Scientist: The target is a carboxymuconolactone decarboxylase family protein from Pseudonocardiaceae bacterium YIM PH 21723.

Its sequence is: MTSSRFEWNTVQPEIGAAMVALSGAVKKAAADVGIDELLLHLIDIRASQLNGCAFCLDMHTREARKAGATDNHLLAVTTWQESPRFSAQERAVLALAEAVTTLGEGYVSDEVYAQAKAEFADDQVAVLIWRATVINSWNRIVLGSRTRIPASHLKD

The starting nanobody, numbered sequentially along its chain, is: QVQLQESGGGLVQAGGSLRLSCAASGSGFTFLIMGWYRQAPGKEREFVAGITILGETEYADSVKGRFTISRDNAKNTVYLQMNSLKPEDTAVYYCAVKILTMENEGPDFRDGMDYWGQGTQVTVSS

Computed backbone of the complex, before any changes:
């Protein structure tokens, strides 16, 4: 386990502050348009799994538990496609999170977008895509800086 | 560890002015929010004014137009210029800060302050 490379919150802190403000704007927009907080946590968790961001996964798993998610629900996220534990809305946000994160051959495909539109209004879908974009950016700065999980979070 | 030192309090007549300062020290910290709060005897502490590292500000309704908050990011110092003071402004004024972390999303000036100063007395005589 290597030490961090730099602390994003002290090196160029105005960039860090702008990024935190963007996260806050997305969270506020989600509340304003009626998106359940658990759906945001699922986006954060799935993107962090795919990007291998341990810090973000630890943080957002803890937040999801505070919002009422069970361990069985959270453990199933990595295999969500084969699990019966996810609602149509949850499956739509998980598919969207994967598409925005991987940007494979079809990018964010019309099929994934249509799945989201079947469950959410236009303004809600926009916010979900913003959330996926924001968590991917956090994953990148955290991985690039090697930000470590705080020692206080390692006590189980 | 973060330490906060307020200064600039004192006795002033109604209609007068005071300027409070608060210097924050603590290696390895960036202060997302620096703010001022006040507590009169027998009352709950209340928000007065706050400012983010990006310069966004918020004021309690009771002080708008009379108080101006500013900060010097290089010195980690926040200032409160208090003009047109009223006896109702009499209180202990506390400096507080919120640390820049991923969890501290957006400017919530009224909740979640991480460190508090010792306070400085402001007394406005009629």

All structures and binding effects discussed here are computed predictions, not measurements.

Is L54Y with N104S a favourable change to the binder?

Colleague: No, it is predicted to be unfavourable, so the starting sequence remains the working design. In CDR2, Leu54 rests against target Glu14 and Ala17. Tyrosine keeps both contacts and hydrogen-bonds to the backbone of target Glu14 and Ala18. Position 104, in CDR3, only grazes target Val20 either way. Elsewhere, packing against target Pro13 and Ser23 is reduced, which may outweigh the new bonds.

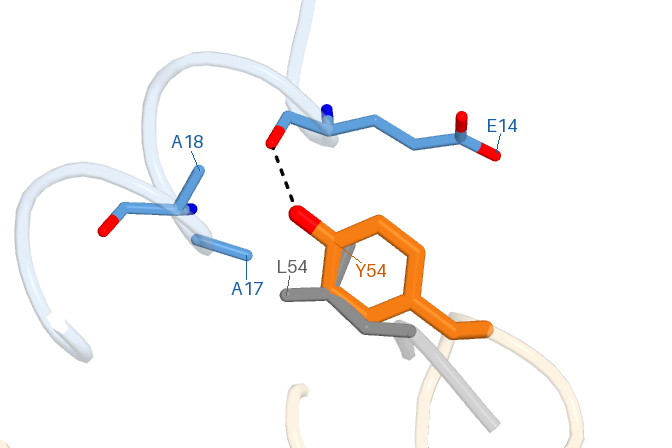
L54Y is shown with the old side chain in gray, the new one in orange and target Glu14, Ala17 and Ala18 in blue. Here and below, any dashes link polar atoms that lie close in one sampled model; some don't hold up in repeat predictions, and the text doesn't count them.

Scientist: Does I53N disrupt association with the target?

Colleague: Yes, predicted association is disrupted. Ile53 in CDR2 lies against target Pro13, whereas asparagine only brushes that residue and Ala17. A polar amide is probably a poorer partner for the nonpolar proline ring.

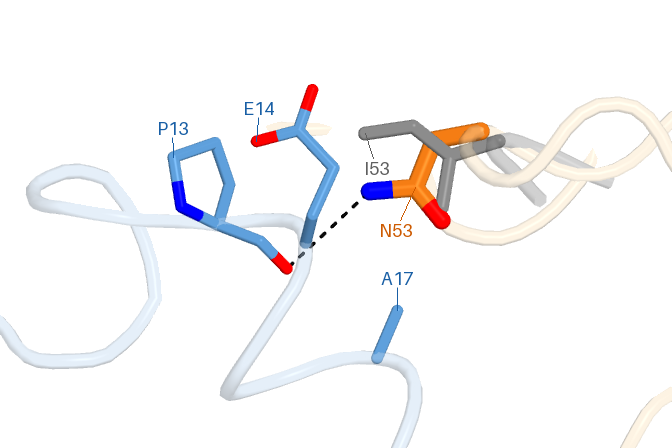
I53N is shown beside target Pro13, Glu14 and Ala17.

Scientist: Does the mutant with L32Q and L100D gain or lose affinity?

Colleague: It loses a great deal of predicted affinity. Leu32 in CDR1 contacts target Ala17. Leu100 in CDR3 nestles among target Trp8, Asn9, Pro13, Gly16, Ala17 and Val20, with a backbone hydrogen bond to Asn9. The mutant cannot be placed reliably, so its contacts are unknown. Burying a charge in that largely nonpolar patch is a plausible cause, though the two replacements are not separated.

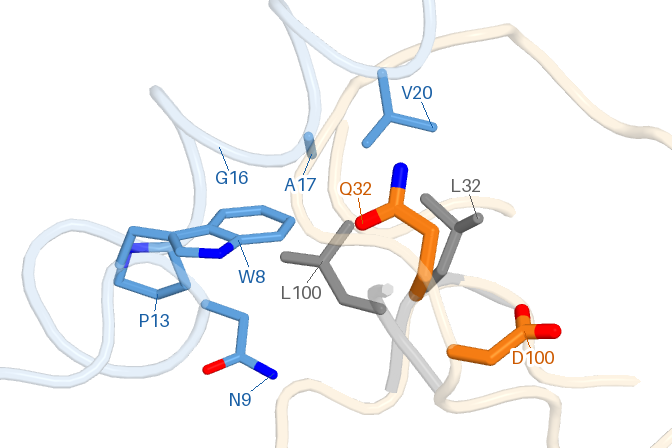
L100D and L32Q are laid onto the earlier design's pose, beside target Trp8, Asn9, Pro13, Gly16, Ala17 and Val20.

Scientist: Should the E103Y mutant bind worse than the working design?

Colleague: No, it is expected to bind about the same, and Glu103 stays. Both side chains at this CDR3 position lean on target Met59, so the aromatic ring seems to add little.

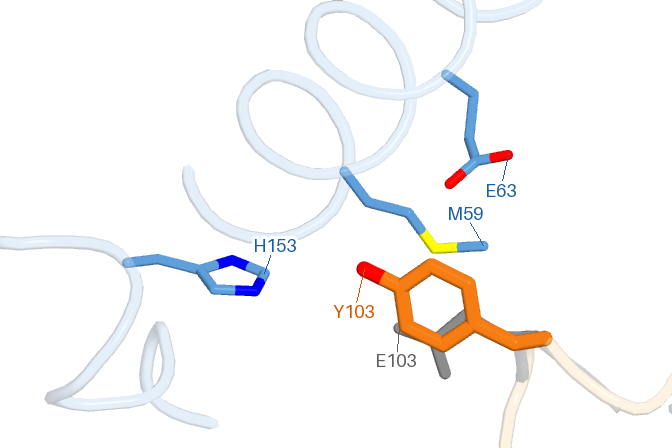
E103Y is shown with target Met59, Glu63 and His153.

Scientist: Does the mutant with T101K and N104D bind better or worse?

Colleague: Better; predicted binding improves, and both CDR3 replacements enter the working design. Position 101 only skims target Trp8 and Val20, before and after. Where Asn104 hardly reached the target, aspartate forms a salt bridge with its Arg131, rests on Lys27 and shares a backbone hydrogen bond with Gly24.

The aspartate also approaches the like charges of target Asp44 and Glu63, while binder Glu103 and Glu105 lose their packing on target Met59 and Ser23. The salt bridge may outweigh these costs, but T101K could contribute too.

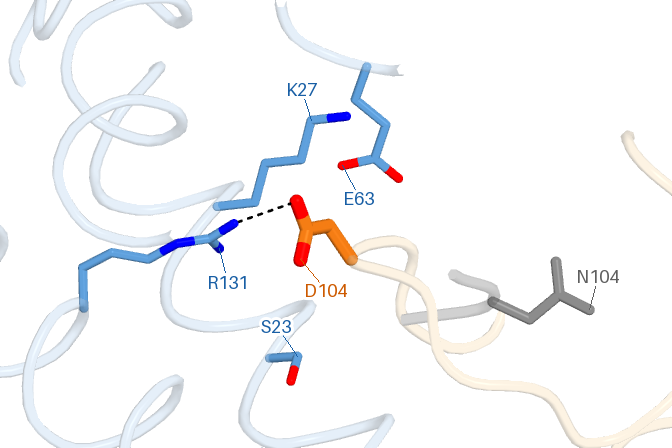
N104D is shown near target Ser23, Lys27, Glu63 and Arg131, with the old binder laid onto the new pose.

Scientist: Does P107I improve affinity?

Colleague: Yes, computed affinity improves, and the replacement is carried forward. Pro107 in CDR3 grazes target Ala21, and isoleucine has no consistent contact, so the benefit may be indirect. Binder Asp104 gains a salt bridge with target Lys27 and packing on Ser23, and leaves the vicinity of Asp44, although its bond to Gly24 goes. Isoleucine's particular shape may favour a useful loop conformation.

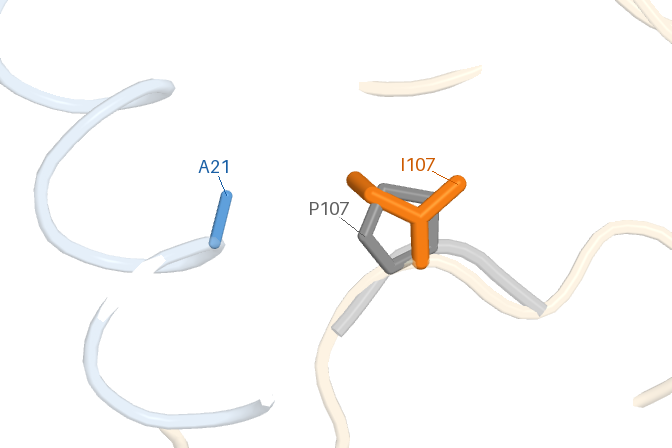
P107I is shown beside target Ala21.

Scientist: Is F29R with G106S a favourable change?

Colleague: No, the prediction is unfavourable, and neither is kept. Phe29 in CDR1 lightly touches target Thr10, while arginine finds no lasting partner. In CDR3, Gly106 skims target Val20 and Gly24, and serine skims Gly24 and Lys28. Binder Asp104 again nears target Asp44, which may be repulsive, but these small changes do not clearly explain the loss.

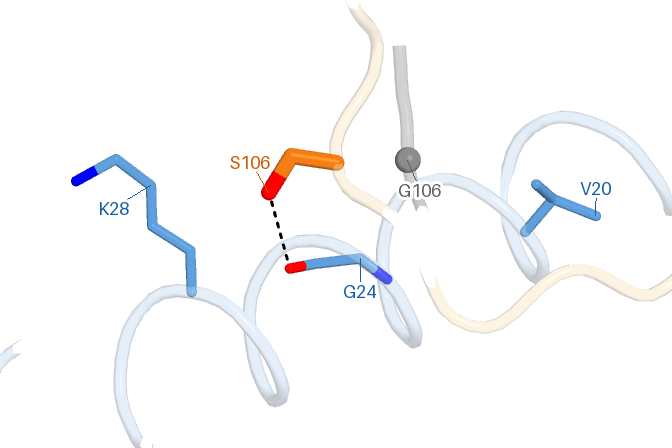
G106S is shown with target Val20, Gly24 and Lys28.

Scientist: Do L54A and G106Y together disrupt association?

Colleague: Yes, modelled association is severely disrupted. Alanine gives up Leu54's packing against target Glu14 and Ala17, leaving only a faint touch on Glu14. Tyr106 settles against target Gly24 and Lys28, making more contact than glycine did. Lost CDR2 packing, reduced backbone freedom in CDR3, or both could be responsible.

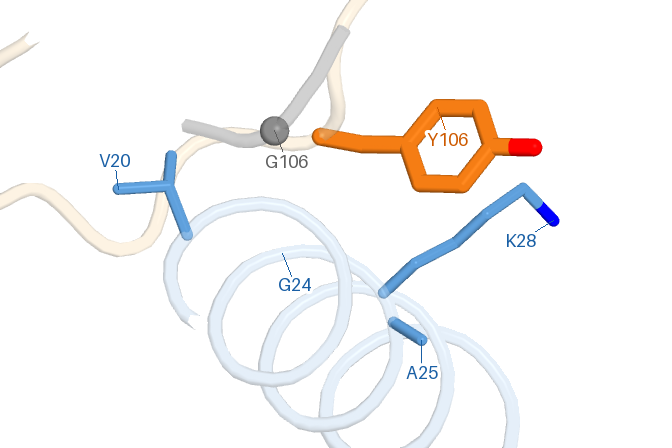
G106Y is shown with target Val20, Gly24, Ala25 and Lys28.

Scientist: Does the mutant with D104S and G106S gain or lose affinity?

Colleague: Its predicted affinity falls sharply. Ser104 merely brushes target Val20, giving up aspartate's salt bridges with Lys27 and Arg131 and its packing on Ser23 and Lys27. Ser106, like glycine, scarcely meets target Gly24. Binder Glu103 regains target Met59, and binder Glu105 gains a backbone bond to target Gly24, without making up the difference. The lost charge pairing is a likely cause, though G106S may share the blame.

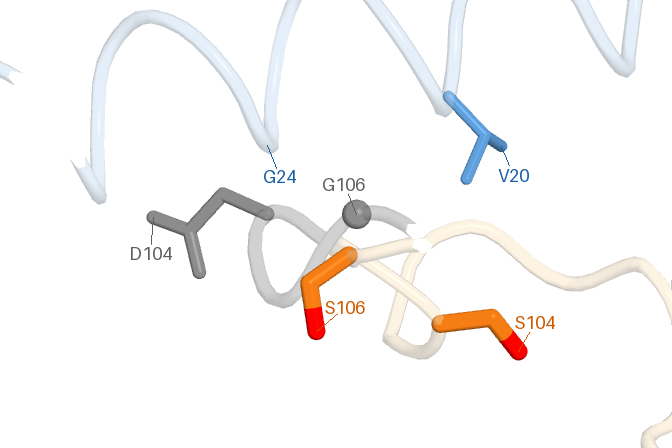
D104S and G106S are shown near target Val20 and Gly24, with the old binder laid onto the new pose.

Scientist: Should the mutant with L54I and G106D bind worse than the working design?

Colleague: Yes, it is expected to bind far worse. Isoleucine keeps leucine's contact with target Glu14 but loses Ala17, so shape may matter as well as hydrophobicity. Asp106 trades glycine's light contacts for packing against target Lys28, with no salt bridge. Either replacement could account for the drop.

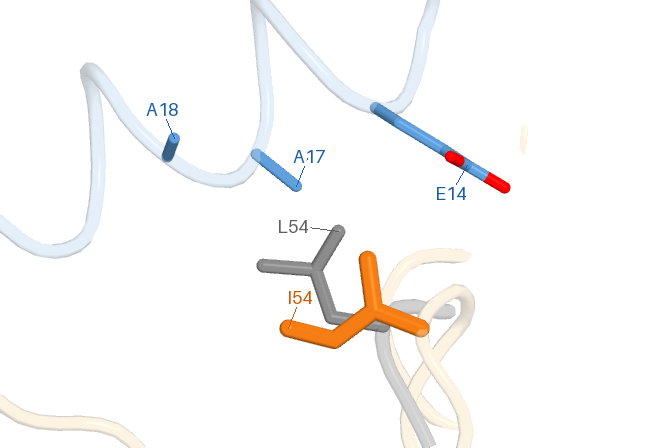
L54I is shown beside target Glu14, Ala17 and Ala18.

Scientist: Does the mutant with L32Q and E56I bind better or worse?

Colleague: Better, by the prediction, and both join the working design. Gln32 retains leucine's contact with target Ala17, adds packing on Asn9 and Pro13, and hydrogen-bonds to the backbone of both. Position 56 in CDR2 has no steady contact in either form.

Binder Phe29, Ile53 and Ile99 gain contacts with target Thr10, Glu14 and Asn9, respectively. Meanwhile, binder Thr30 releases target Asn9 and Pro13, and binder Leu100 leaves target Trp8. Glutamine's amide plausibly suits this accessible backbone, although its effect is not isolated. The result also points toward L100D as the problem in the earlier L32Q mutant.

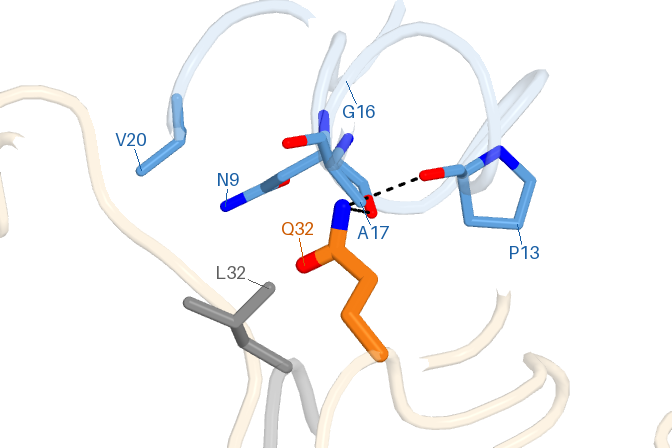
L32Q is shown with target Asn9, Pro13, Gly16, Ala17 and Val20.

Scientist: Does I107V improve affinity?

Colleague: No, predicted affinity drops steeply. In the current working design, Ile107 just reaches target Ala17 and Ala21, while the shorter valine makes no steady contact. Binder Gln32 loses its bond and packing with target Asn9, and binder Phe29 leaves target Thr10. The binder's Thr30 and Leu100 resume their older contacts. One methyl group thus appears to influence how CDR1 sits.

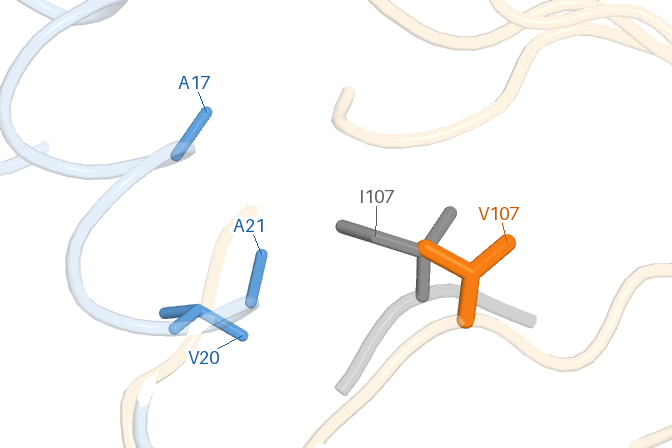
I107V is shown beside target Ala17, Val20 and Ala21.

Scientist: Is I107L a favourable change?

Colleague: No, it is predicted to be strongly unfavourable. Leucine matches isoleucine in size, yet also loses the light touch on target Ala17 and Ala21, with the same rearrangement around Asn9 and Thr10. Both length and branching seem to matter, though such faint direct contacts hardly explain so large an effect.

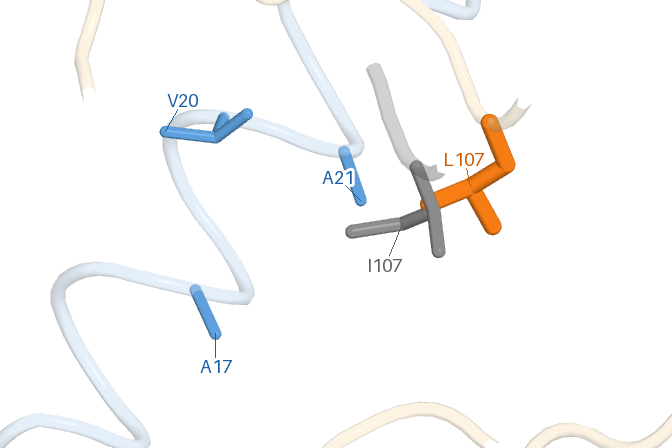
I107L is shown beside target Ala17, Val20 and Ala21.

Scientist: Do F29D and L54Y together disrupt association?

Colleague: Yes, computed association is greatly weakened. Aspartate loses Phe29's packing on target Thr10. Leu54 now lies against target Glu14 and Ala18, and tyrosine shifts to Ala17 and Ala18. Binder Gln32 loses both hydrogen bonds to the target backbone, although binder Thr30 and Leu100 gain contacts around target Asn9. A disturbed CDR1 may explain the loss, but L54Y was also part of an earlier losing mutant.

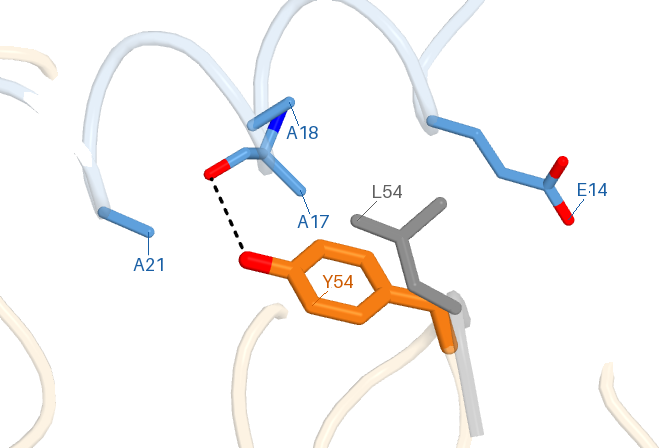
L54Y is shown with target Glu14, Ala17, Ala18 and Ala21.

Scientist: Does the mutant with E105N and I107H gain or lose affinity?

Colleague: It is predicted to lose heavily. In the working design's current model, Glu105 in CDR3 forms salt bridges with target Lys27 and Arg131, despite the nearby Glu63. Neutral asparagine holds no steady contact. His107 presses more closely on target Ala21 than isoleucine does, but the binder shifts, and its Phe29 and Gln32 lose target Thr10 and Asn9. Both the missing charge and the altered shape at 107 could contribute.

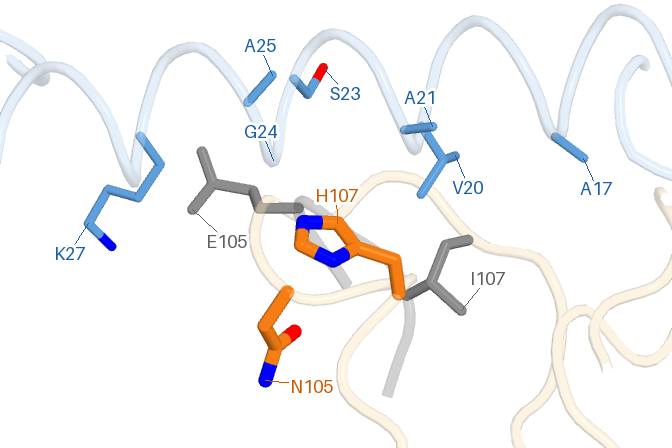
E105N and I107H are shown with target Ala17, Val20, Ala21, Ser23, Gly24, Ala25 and Lys27.

Scientist: Should the mutant with L100F and E105Q bind worse than the working design?

Colleague: Yes, far worse in the prediction. Leu100 fits against target Ala17 and Val20 and makes a backbone hydrogen bond to Asn9. Phenylalanine may be too bulky there, while Gln105 lacks the charge to pair with target Lys27 and Arg131. No dependable binding arrangement emerges for the mutant, so both explanations are inferences.

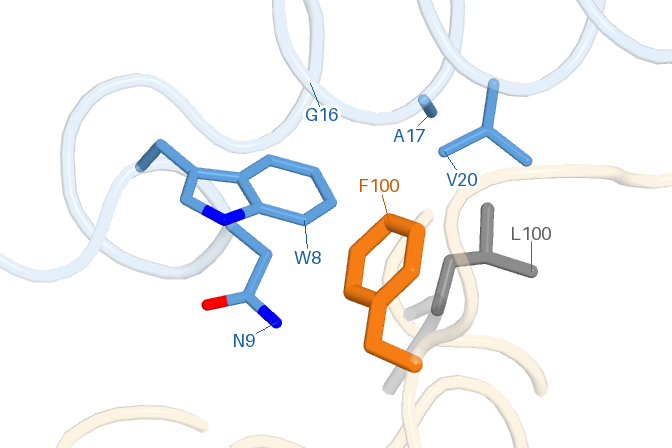
L100F is shown with target Trp8, Asn9, Gly16, Ala17 and Val20.

Scientist: Which design is best overall?

Colleague: The one carrying L32Q, E56I, T101K, N104D and P107I. It is predicted to bind far better than the starting nanobody, with a confidently modelled interface.

Its sequence is: QVQLQESGGGLVQAGGSLRLSCAASGSGFTFQIMGWYRQAPGKEREFVAGITILGITEYADSVKGRFTISRDNAKNTVYLQMNSLKPEDTAVYYCAVKILKMEDEGIDFRDGMDYWGQGTQVTVSS

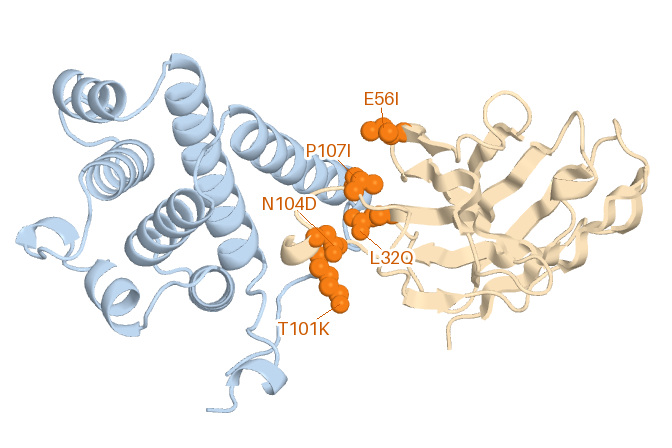
The whole final complex shows the target in pale blue and the binder in pale orange, with side chains that differ from the start as orange spheres.

Scientist: What does this target want from a binder?

Colleague: The predictions favour close packing along target Asn9 to Val20, supplied by binder Phe29, Ile53, Leu54, Ile99 and Leu100, with an amide at 32 to hydrogen-bond to the target backbone. Binder Met102, never varied, covers a second patch at target Phe55, Cys56, Met59 and Trp138.

They also favour acidic side chains at binder 104 and 105, near target Lys27 and Arg131. Asp104 makes those salt bridges in earlier models, and Glu105 makes them in the final one. Position 107 prefers isoleucine to proline, valine or leucine, whereas 103 accepts glutamate or tyrosine. Glycine looks safest at 106, where its backbone bonds to that of target Val20.

The predictions argue against a polar asparagine at 53. Less certainly, because the replacements came in pairs, they discourage charge at 29, charge or extra bulk at 100, reshaping Leu54, adding a side chain at 106, and neutralising 104 or 105.